Biochemist: The target is a zinc D-Ala-D-Ala carboxypeptidase from Bacteroidales: MTPNFPLAELLRSPTAQFHSVSNLPGMDELNALMDLAVYLLQPLRNAAGCPVTVTSGYRSPQLNKIVNGAKNSQHMKGQAADCTAPCGADRLLDILQSLNIPFDQAILYRKRNFLHLSYNPSNNRRQIIIKK

The starting nanobody is: EVQLVESGGGLVQTGGSLRLSCTASGSLSNFLFIGWYRQVPGTQYELVAGISSGNSIIYEDSVKGRFTISRDNAKNTLYLQMNSLKPEDTGMYYCAGRLFGRRPWSWGQGTQVTVSS

Modelled complex:
Amino acid sequence: MTPNFPLAELLRSPTAQFHSVSNLPGMDELNALMDLAVYLLQPLRNAAGCPVTVTSGYRSPQLNKIVNGAKNSQHMKGQAADCTAPCGADRLLDILQSLNIPFDQAILYRKRNFLHLSYNPSNNRRQIIIKK
Amino acid sequence: EVQLVESGGGLVQTGGSLRLSCTASGSLSNFLFIGWYRQVPGTQYELVAGISSGNSIIYEDSVKGRFTISRDNAKNTLYLQMNSLKPEDTGMYYCAGRLFGRRPWSWGQGTQVTVSS
């Protein structure tokens, strides 16, 4: 997809593999994944200067149900990725805010040390939510 | 702007094979993603197979093991080898891709594949 975010990483789900369920995006979701990688994830990775790992990207409706995801999860739309990095999720959020990188939602999970990021070109709210 | 032209469709009996070709007017390396989509009238487009710029290949579940996507960058040509064809594979097959730096997809005009019982 982009140099640091191949399509395989955005679709990877050990959970889907374990349950033998499909995690194949439709055309709209694939298009959203391309926007997410190009306009949010890759710029953030370039600025971070360390590897950024997508632990959960696209979720098919069946996969989202299995992981008890939200009914209208942006992961099902191809609009979201959960990210980790050696520099820490707090640092990723700081970089996101200090650089004018577009985003819809950024949710920091402090205890689990990951950052949920979403991109919606028709409605990038720049909403930040901090969770324990 | 890149043009995509498909060829190789036709009528074939169940169990038969076809090879689709898609020639691009520019370099295939300029695509974020390029692949084959199919549509039966009254349905949505269905991804059949695709290749990303990072060389990840994805296949729709019903075609895995029967279809093989490949490309020849020197000829700017994408291929779909379709083996063990079934009547449910019948449809219009499109080559489609999205270029780096652009949002609109580039689409071919399509080539008809018809698999008779």

Structural biologist: All structures and changes in binding discussed here are computed, and none is confirmed by measurement.

Biochemist: Numbering each chain sequentially, what happens with tyrosine in place of the binder's Gly54 and threonine in place of its Trp105?

Structural biologist: The pair is predicted to impair binding. Tyr54, in CDR2, reaches the target's Thr2 and Pro3. Thr105, in CDR3, keeps the hydrogen bond to target Asn31 but loses tryptophan's packing on Leu30 and Met34. Either replacement could be responsible.

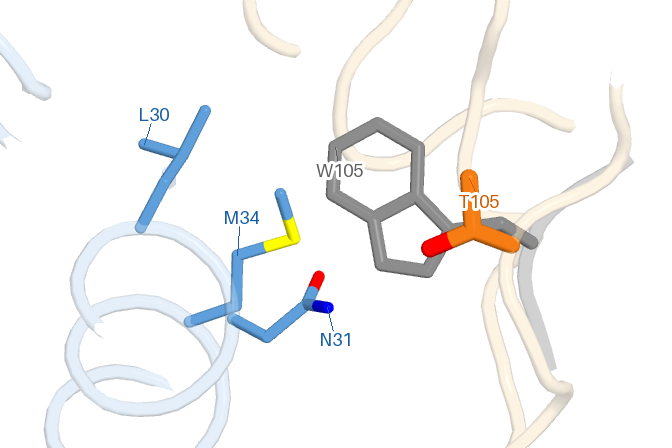
Threonine (orange) in place of binder Trp105 (gray), with target Leu30, Asn31 and Met34 in blue. These views use one predicted model apiece and draw its polar contacts as dashes; the text counts only contacts that most of the models share.

Biochemist: And histidine in place of Gly54, with glutamine in place of Arg103?

Structural biologist: This mutant is expected to be a weaker binder than the starting design, which stays. Histidine meets target Thr2 and Pro3, while glutamine gives up the CDR3 arginine's salt bridge to Asp35, hydrogen bond to Tyr119 and contact with Pro121. Those losses may outweigh the new packing.

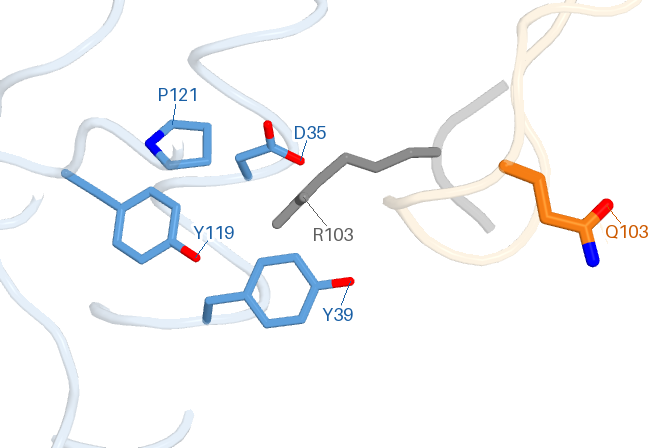
Glutamine in place of binder Arg103, with target Asp35, Tyr119 and Pro121.

Biochemist: What about leucine in place of Ile58 in CDR2?

Structural biologist: That is predicted to improve binding, making it the best design so far. Leucine keeps isoleucine's contacts with target Leu7 and Leu24 and adds Leu11. Branching farther from the backbone seems to suit this hydrophobic patch.

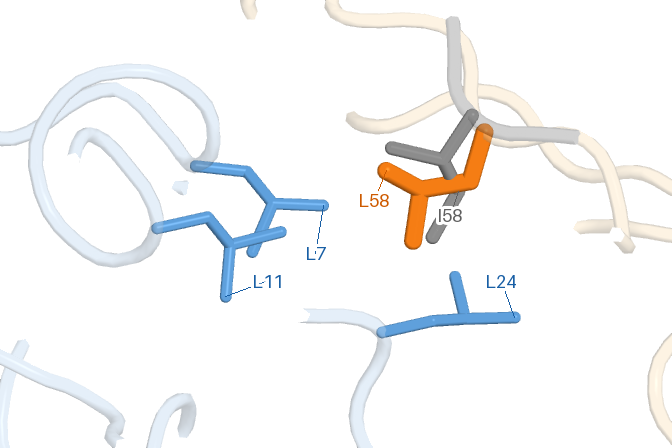
Leucine in place of binder Ile58, with target Leu7, Leu11 and Leu24.

Biochemist: Then methionine in place of that Leu58?

Structural biologist: It is predicted to destabilize the complex greatly. Methionine retains target Leu7 and Leu11 but trades Leu24 for Pro25, and binder Ser56 loses its hydrogen bond to the target's Ala8 backbone. Shape apparently matters as well as hydrophobicity, and leucine stays.

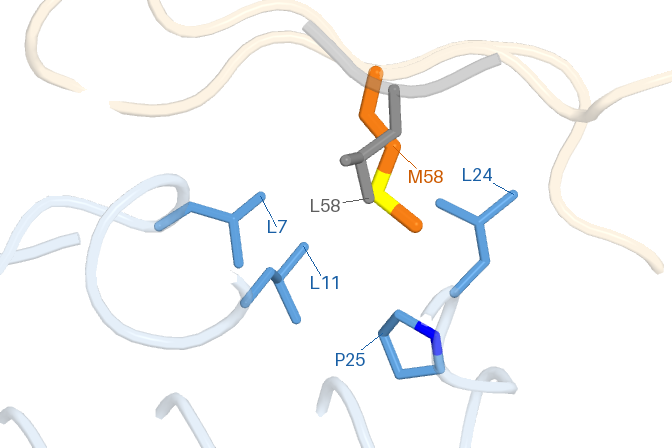
Methionine in place of binder Leu58, with target Leu7, Leu11, Leu24 and Pro25.

Biochemist: How does phenylalanine fare in place of Leu32 in CDR1?

Structural biologist: A weaker binder is expected. Leucine lies against target Met34 and Val38, whereas phenylalanine keeps only Met34. Hydrogen bonds from binder Ser53 and Asp61 also disappear, so the rigid ring may shift how the nanobody sits.

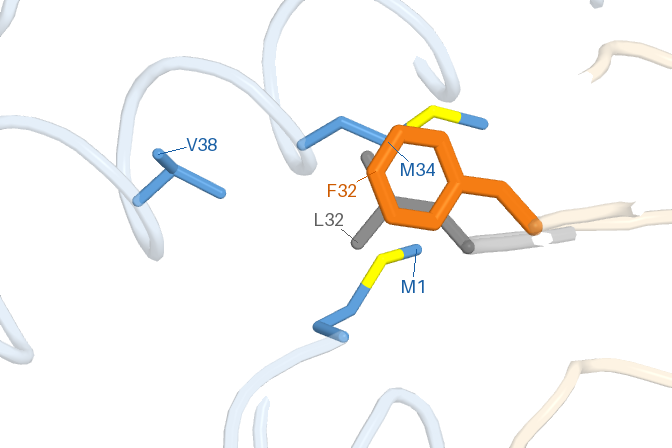
Phenylalanine in place of binder Leu32, with target Met1, Met34 and Val38.

Biochemist: And tryptophan in place of Ser56 in CDR2?

Structural biologist: This replacement is predicted to impair binding. Both side chains touch target Ala8, but the hydrogen bond to its backbone goes with the serine. The large ring finds no new partner to compensate.

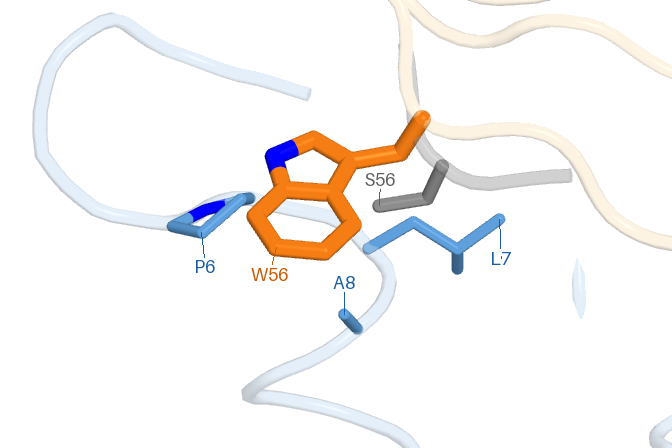
Tryptophan in place of binder Ser56, with target Pro6, Leu7 and Ala8.

Biochemist: What does isoleucine do in place of Arg98 in CDR3?

Structural biologist: It is predicted to impair binding severely. Arginine hydrogen-bonds to both the side chain and backbone of target Asn31, rests on Met34 and forms a salt bridge with Asp35. Isoleucine's side chain cannot supply those polar interactions, though the mutant's placement is too uncertain to describe its contacts.

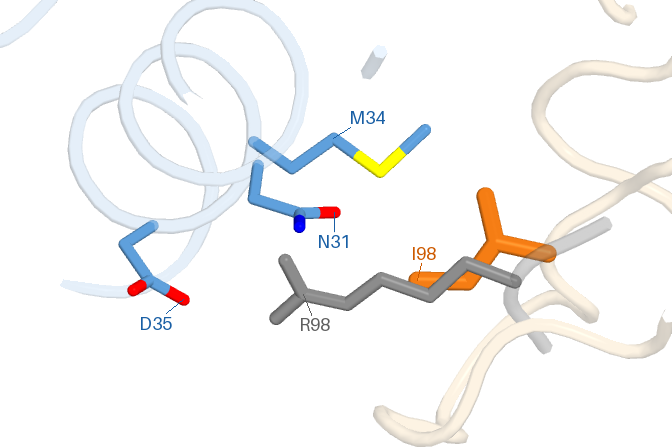
Isoleucine in place of binder Arg98, with target Asn31, Met34 and Asp35.

Biochemist: And leucine in place of Arg98?

Structural biologist: Again, a far weaker binder is expected, with no reliable docking arrangement. Moving the branch does not help, which suggests that this site needs arginine's reach, charge and hydrogen-bond donors.

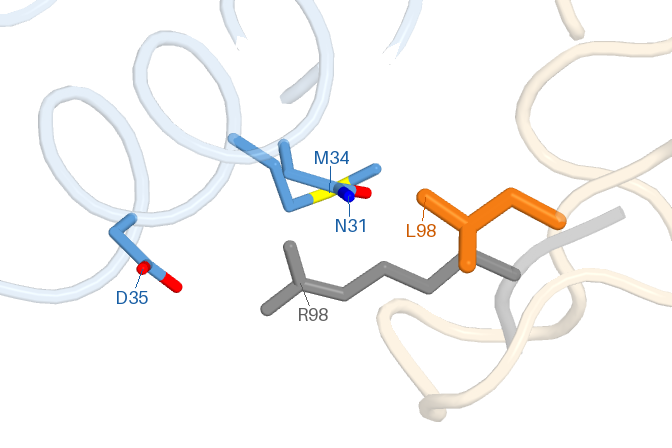
Leucine in place of binder Arg98, with target Asn31, Met34 and Asp35.

Biochemist: What about methionine in place of Leu32, together with asparagine in place of Ser53?

Structural biologist: Together they are predicted to stabilize the complex, and both join Leu58 in the best design so far. Met32 keeps target Met34 and Val38 and adds Met1. Asn53, in CDR2, preserves the hydrogen bond to that Met1's backbone and now packs against the residue too. Binder Arg103 loses contact with target Tyr39 and Tyr119. The extra packing may explain the gain, but neither replacement can be credited alone.

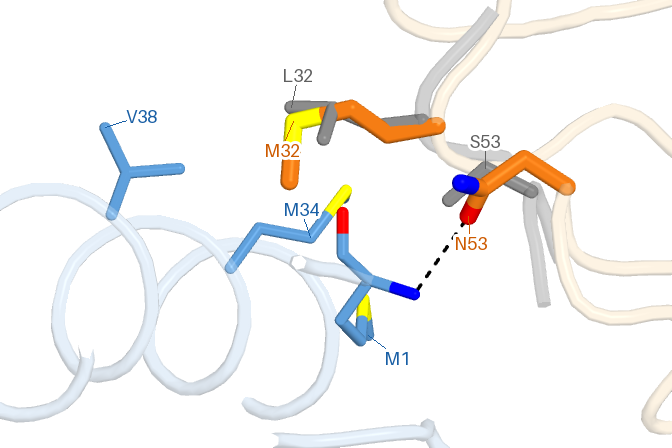
Methionine and asparagine in place of binder Leu32 and Ser53, with target Met1, Met34 and Val38.

Biochemist: And aspartate in place of Gly54?

Structural biologist: This mutant is expected to be a stronger binder, and Asp54 is carried forward. Glycine has no persistent partner, while aspartate hydrogen-bonds to the backbone of target Met1 and Leu7 and lies against Pro6. Its short carboxylate is plausibly well placed to accept bonds from backbone NH groups.

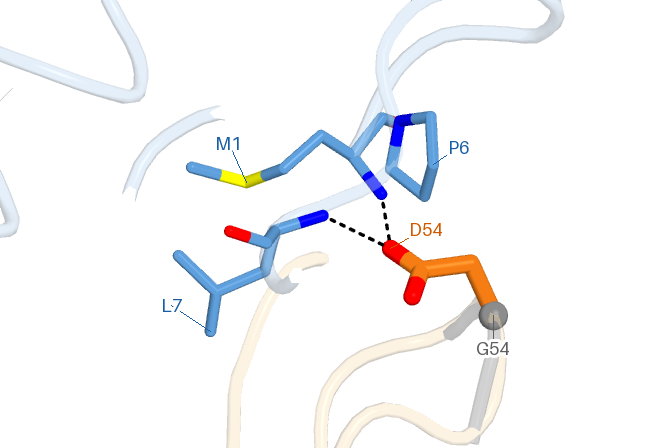
Aspartate in place of binder Gly54, with target Met1, Pro6 and Leu7.

Biochemist: What happens with leucine in place of that Asp54?

Structural biologist: It is predicted to destabilize the complex. Leucine still touches target Pro6, but both backbone hydrogen bonds vanish. Because the two side chains have similar shapes, aspartate's advantage probably lies in its polar end.

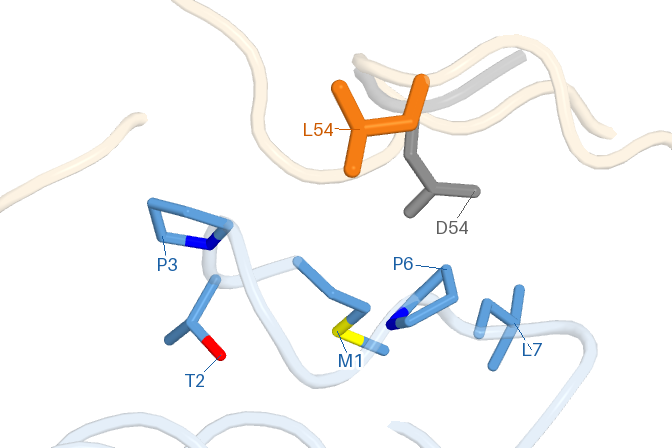
Leucine in place of binder Asp54, with target Met1, Pro6 and Leu7.

Biochemist: How about leucine in place of Asn53, plus valine in place of Leu58?

Structural biologist: The combination is predicted to impair binding. Leu53 only grazes target Met1 and loses the hydrogen bond, while the shorter Val58 keeps target Leu24 but no longer reaches Leu7 or Leu11. Their separate costs are unknown.

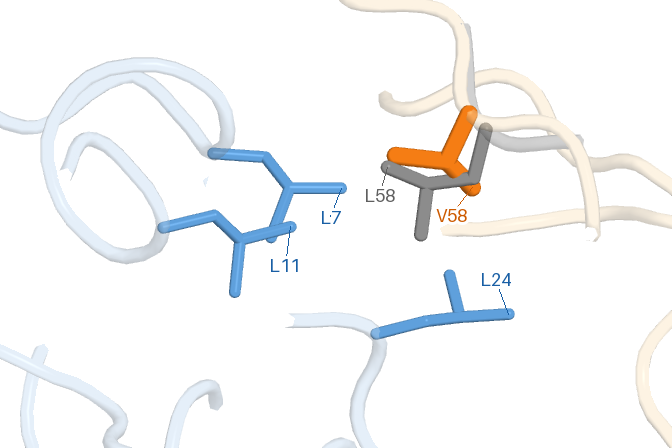
Valine in place of binder Leu58, with target Leu7, Leu11 and Leu24.

Biochemist: And proline in place of Phe33 in CDR1?

Structural biologist: A much weaker binder is expected. Phenylalanine spans target Leu7, Leu30 and Met34, whereas proline merely brushes Met34. Binder Trp105 also loses its contact with that methionine. Removing the ring probably leaves a hydrophobic gap, and proline may distort the backbone as well.

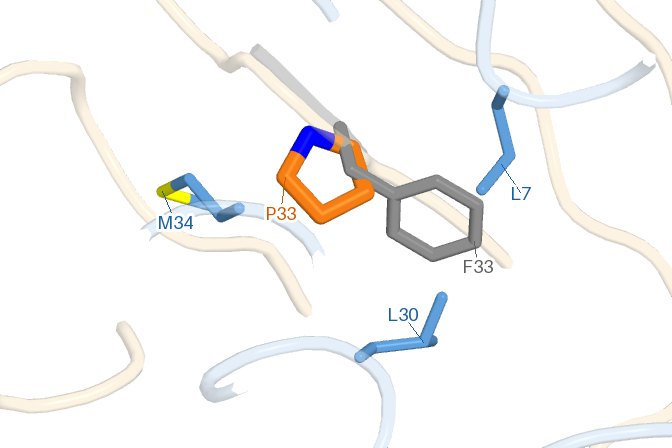
Proline in place of binder Phe33, with target Leu7, Leu30 and Met34.

Biochemist: What does threonine in place of Trp105 do on its own?

Structural biologist: It is predicted to destabilize the complex relative to the best design so far. The hydrogen bond to target Asn31 survives, but packing across Met27, Leu30, Asn31 and Met34 is gone. Binder Arg98 loses a hydrogen bond and Arg103 its salt bridge, although Arg102 gains contact with target Tyr39. The broad indole seems both to cover the helix and to support neighbouring interactions.

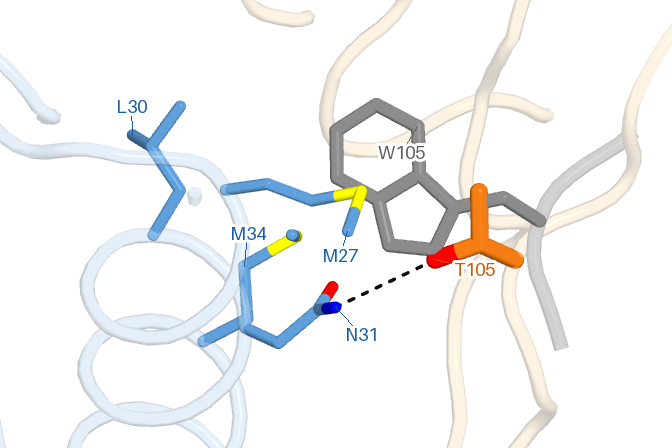
Threonine in place of binder Trp105, with target Met27, Leu30, Asn31 and Met34.

Biochemist: And asparagine in place of Leu58?

Structural biologist: That is predicted to impair binding sharply. Of the target's Leu7, Leu11 and Leu24, asparagine holds only Leu24, and binder Ser56 loses its packing on target Leu7 and its bond to Ala8. Though close to leucine in size, a polar amide appears ill suited to this greasy patch.

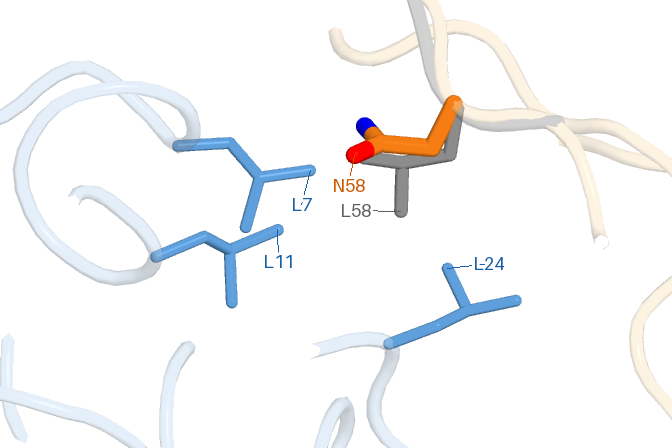
Asparagine in place of binder Leu58, with target Leu7, Leu11 and Leu24.

Biochemist: What about tyrosine in place of Asp54?

Structural biologist: The mutant is expected to be a weaker binder. Tyrosine lies along target Met1, Thr2 and Pro3, giving up Pro6 and the backbone bonds to Met1 and Leu7. As with leucine, packing seems a poor substitute for those bonds.

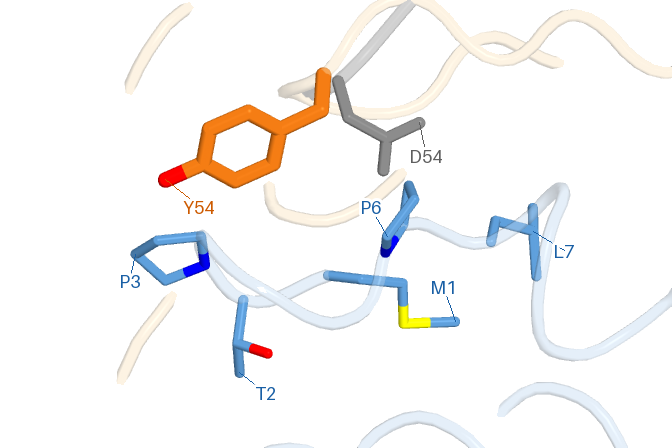
Tyrosine in place of binder Asp54, with target Met1, Thr2, Pro3, Pro6 and Leu7.

Biochemist: And isoleucine in place of Asp54, with glutamate in place of Arg98?

Structural biologist: These are predicted to destabilize the complex greatly. No dependable arrangement emerges, so new contacts cannot explain the result. Isoleucine removes aspartate's hydrogen-bond acceptors, and glutamate may repel target Asp35, arginine's former partner, but the two effects cannot be separated.

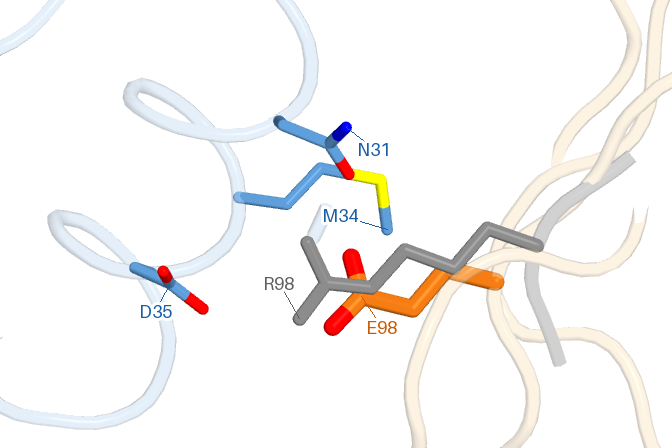
Glutamate in place of binder Arg98, with target Asn31, Met34 and Asp35.

Biochemist: Which design comes out best overall?

Structural biologist: The one with methionine in place of Leu32, asparagine in place of Ser53, aspartate in place of Gly54 and leucine in place of Ile58. It is expected to be a far stronger binder than the starting nanobody, and its interface is modelled with confidence.

Its sequence is: EVQLVESGGGLVQTGGSLRLSCTASGSLSNFMFIGWYRQVPGTQYELVAGISNDNSILYEDSVKGRFTISRDNAKNTLYLQMNSLKPEDTGMYYCAGRLFGRRPWSWGQGTQVTVSS

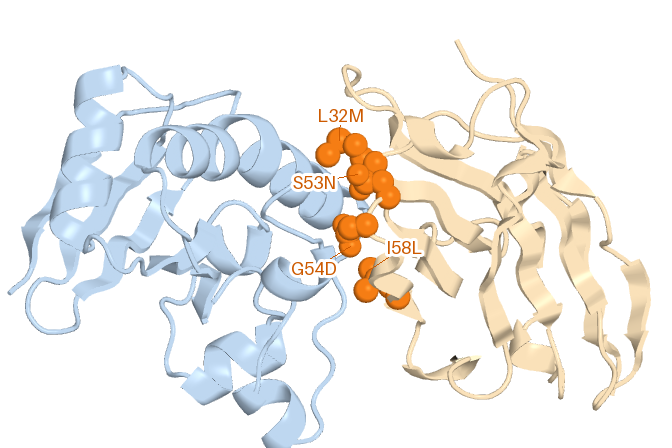
The whole final complex, with the target pale blue, the binder pale orange and the side chains that differ from the start as orange spheres.

Biochemist: So what does this target want from a binder?

Structural biologist: The predictions favor closely fitted hydrophobic side chains combined with specific polar anchors. The binder's aromatic Phe33 and Trp105 cover target Leu30 and Met34, and leucine at binder position 58 fits the target's Leu7, Leu11 and Leu24. Binder Arg98 engages target Asn31 and Asp35, probably helped at Asp35 by binder Arg103. In CDR2, the small polar Asp54 and Ser56 bond to the target's N-terminal backbone, while the binder's Met32 and Asn53 are favored as a pair around target Met1.

On the binder, the predictions argue most strongly against aliphatic side chains at 98, proline at 33, and methionine or asparagine at 58. They also disfavor bulky rings at 32, 54 and 56, leucine at 54 and threonine at 105.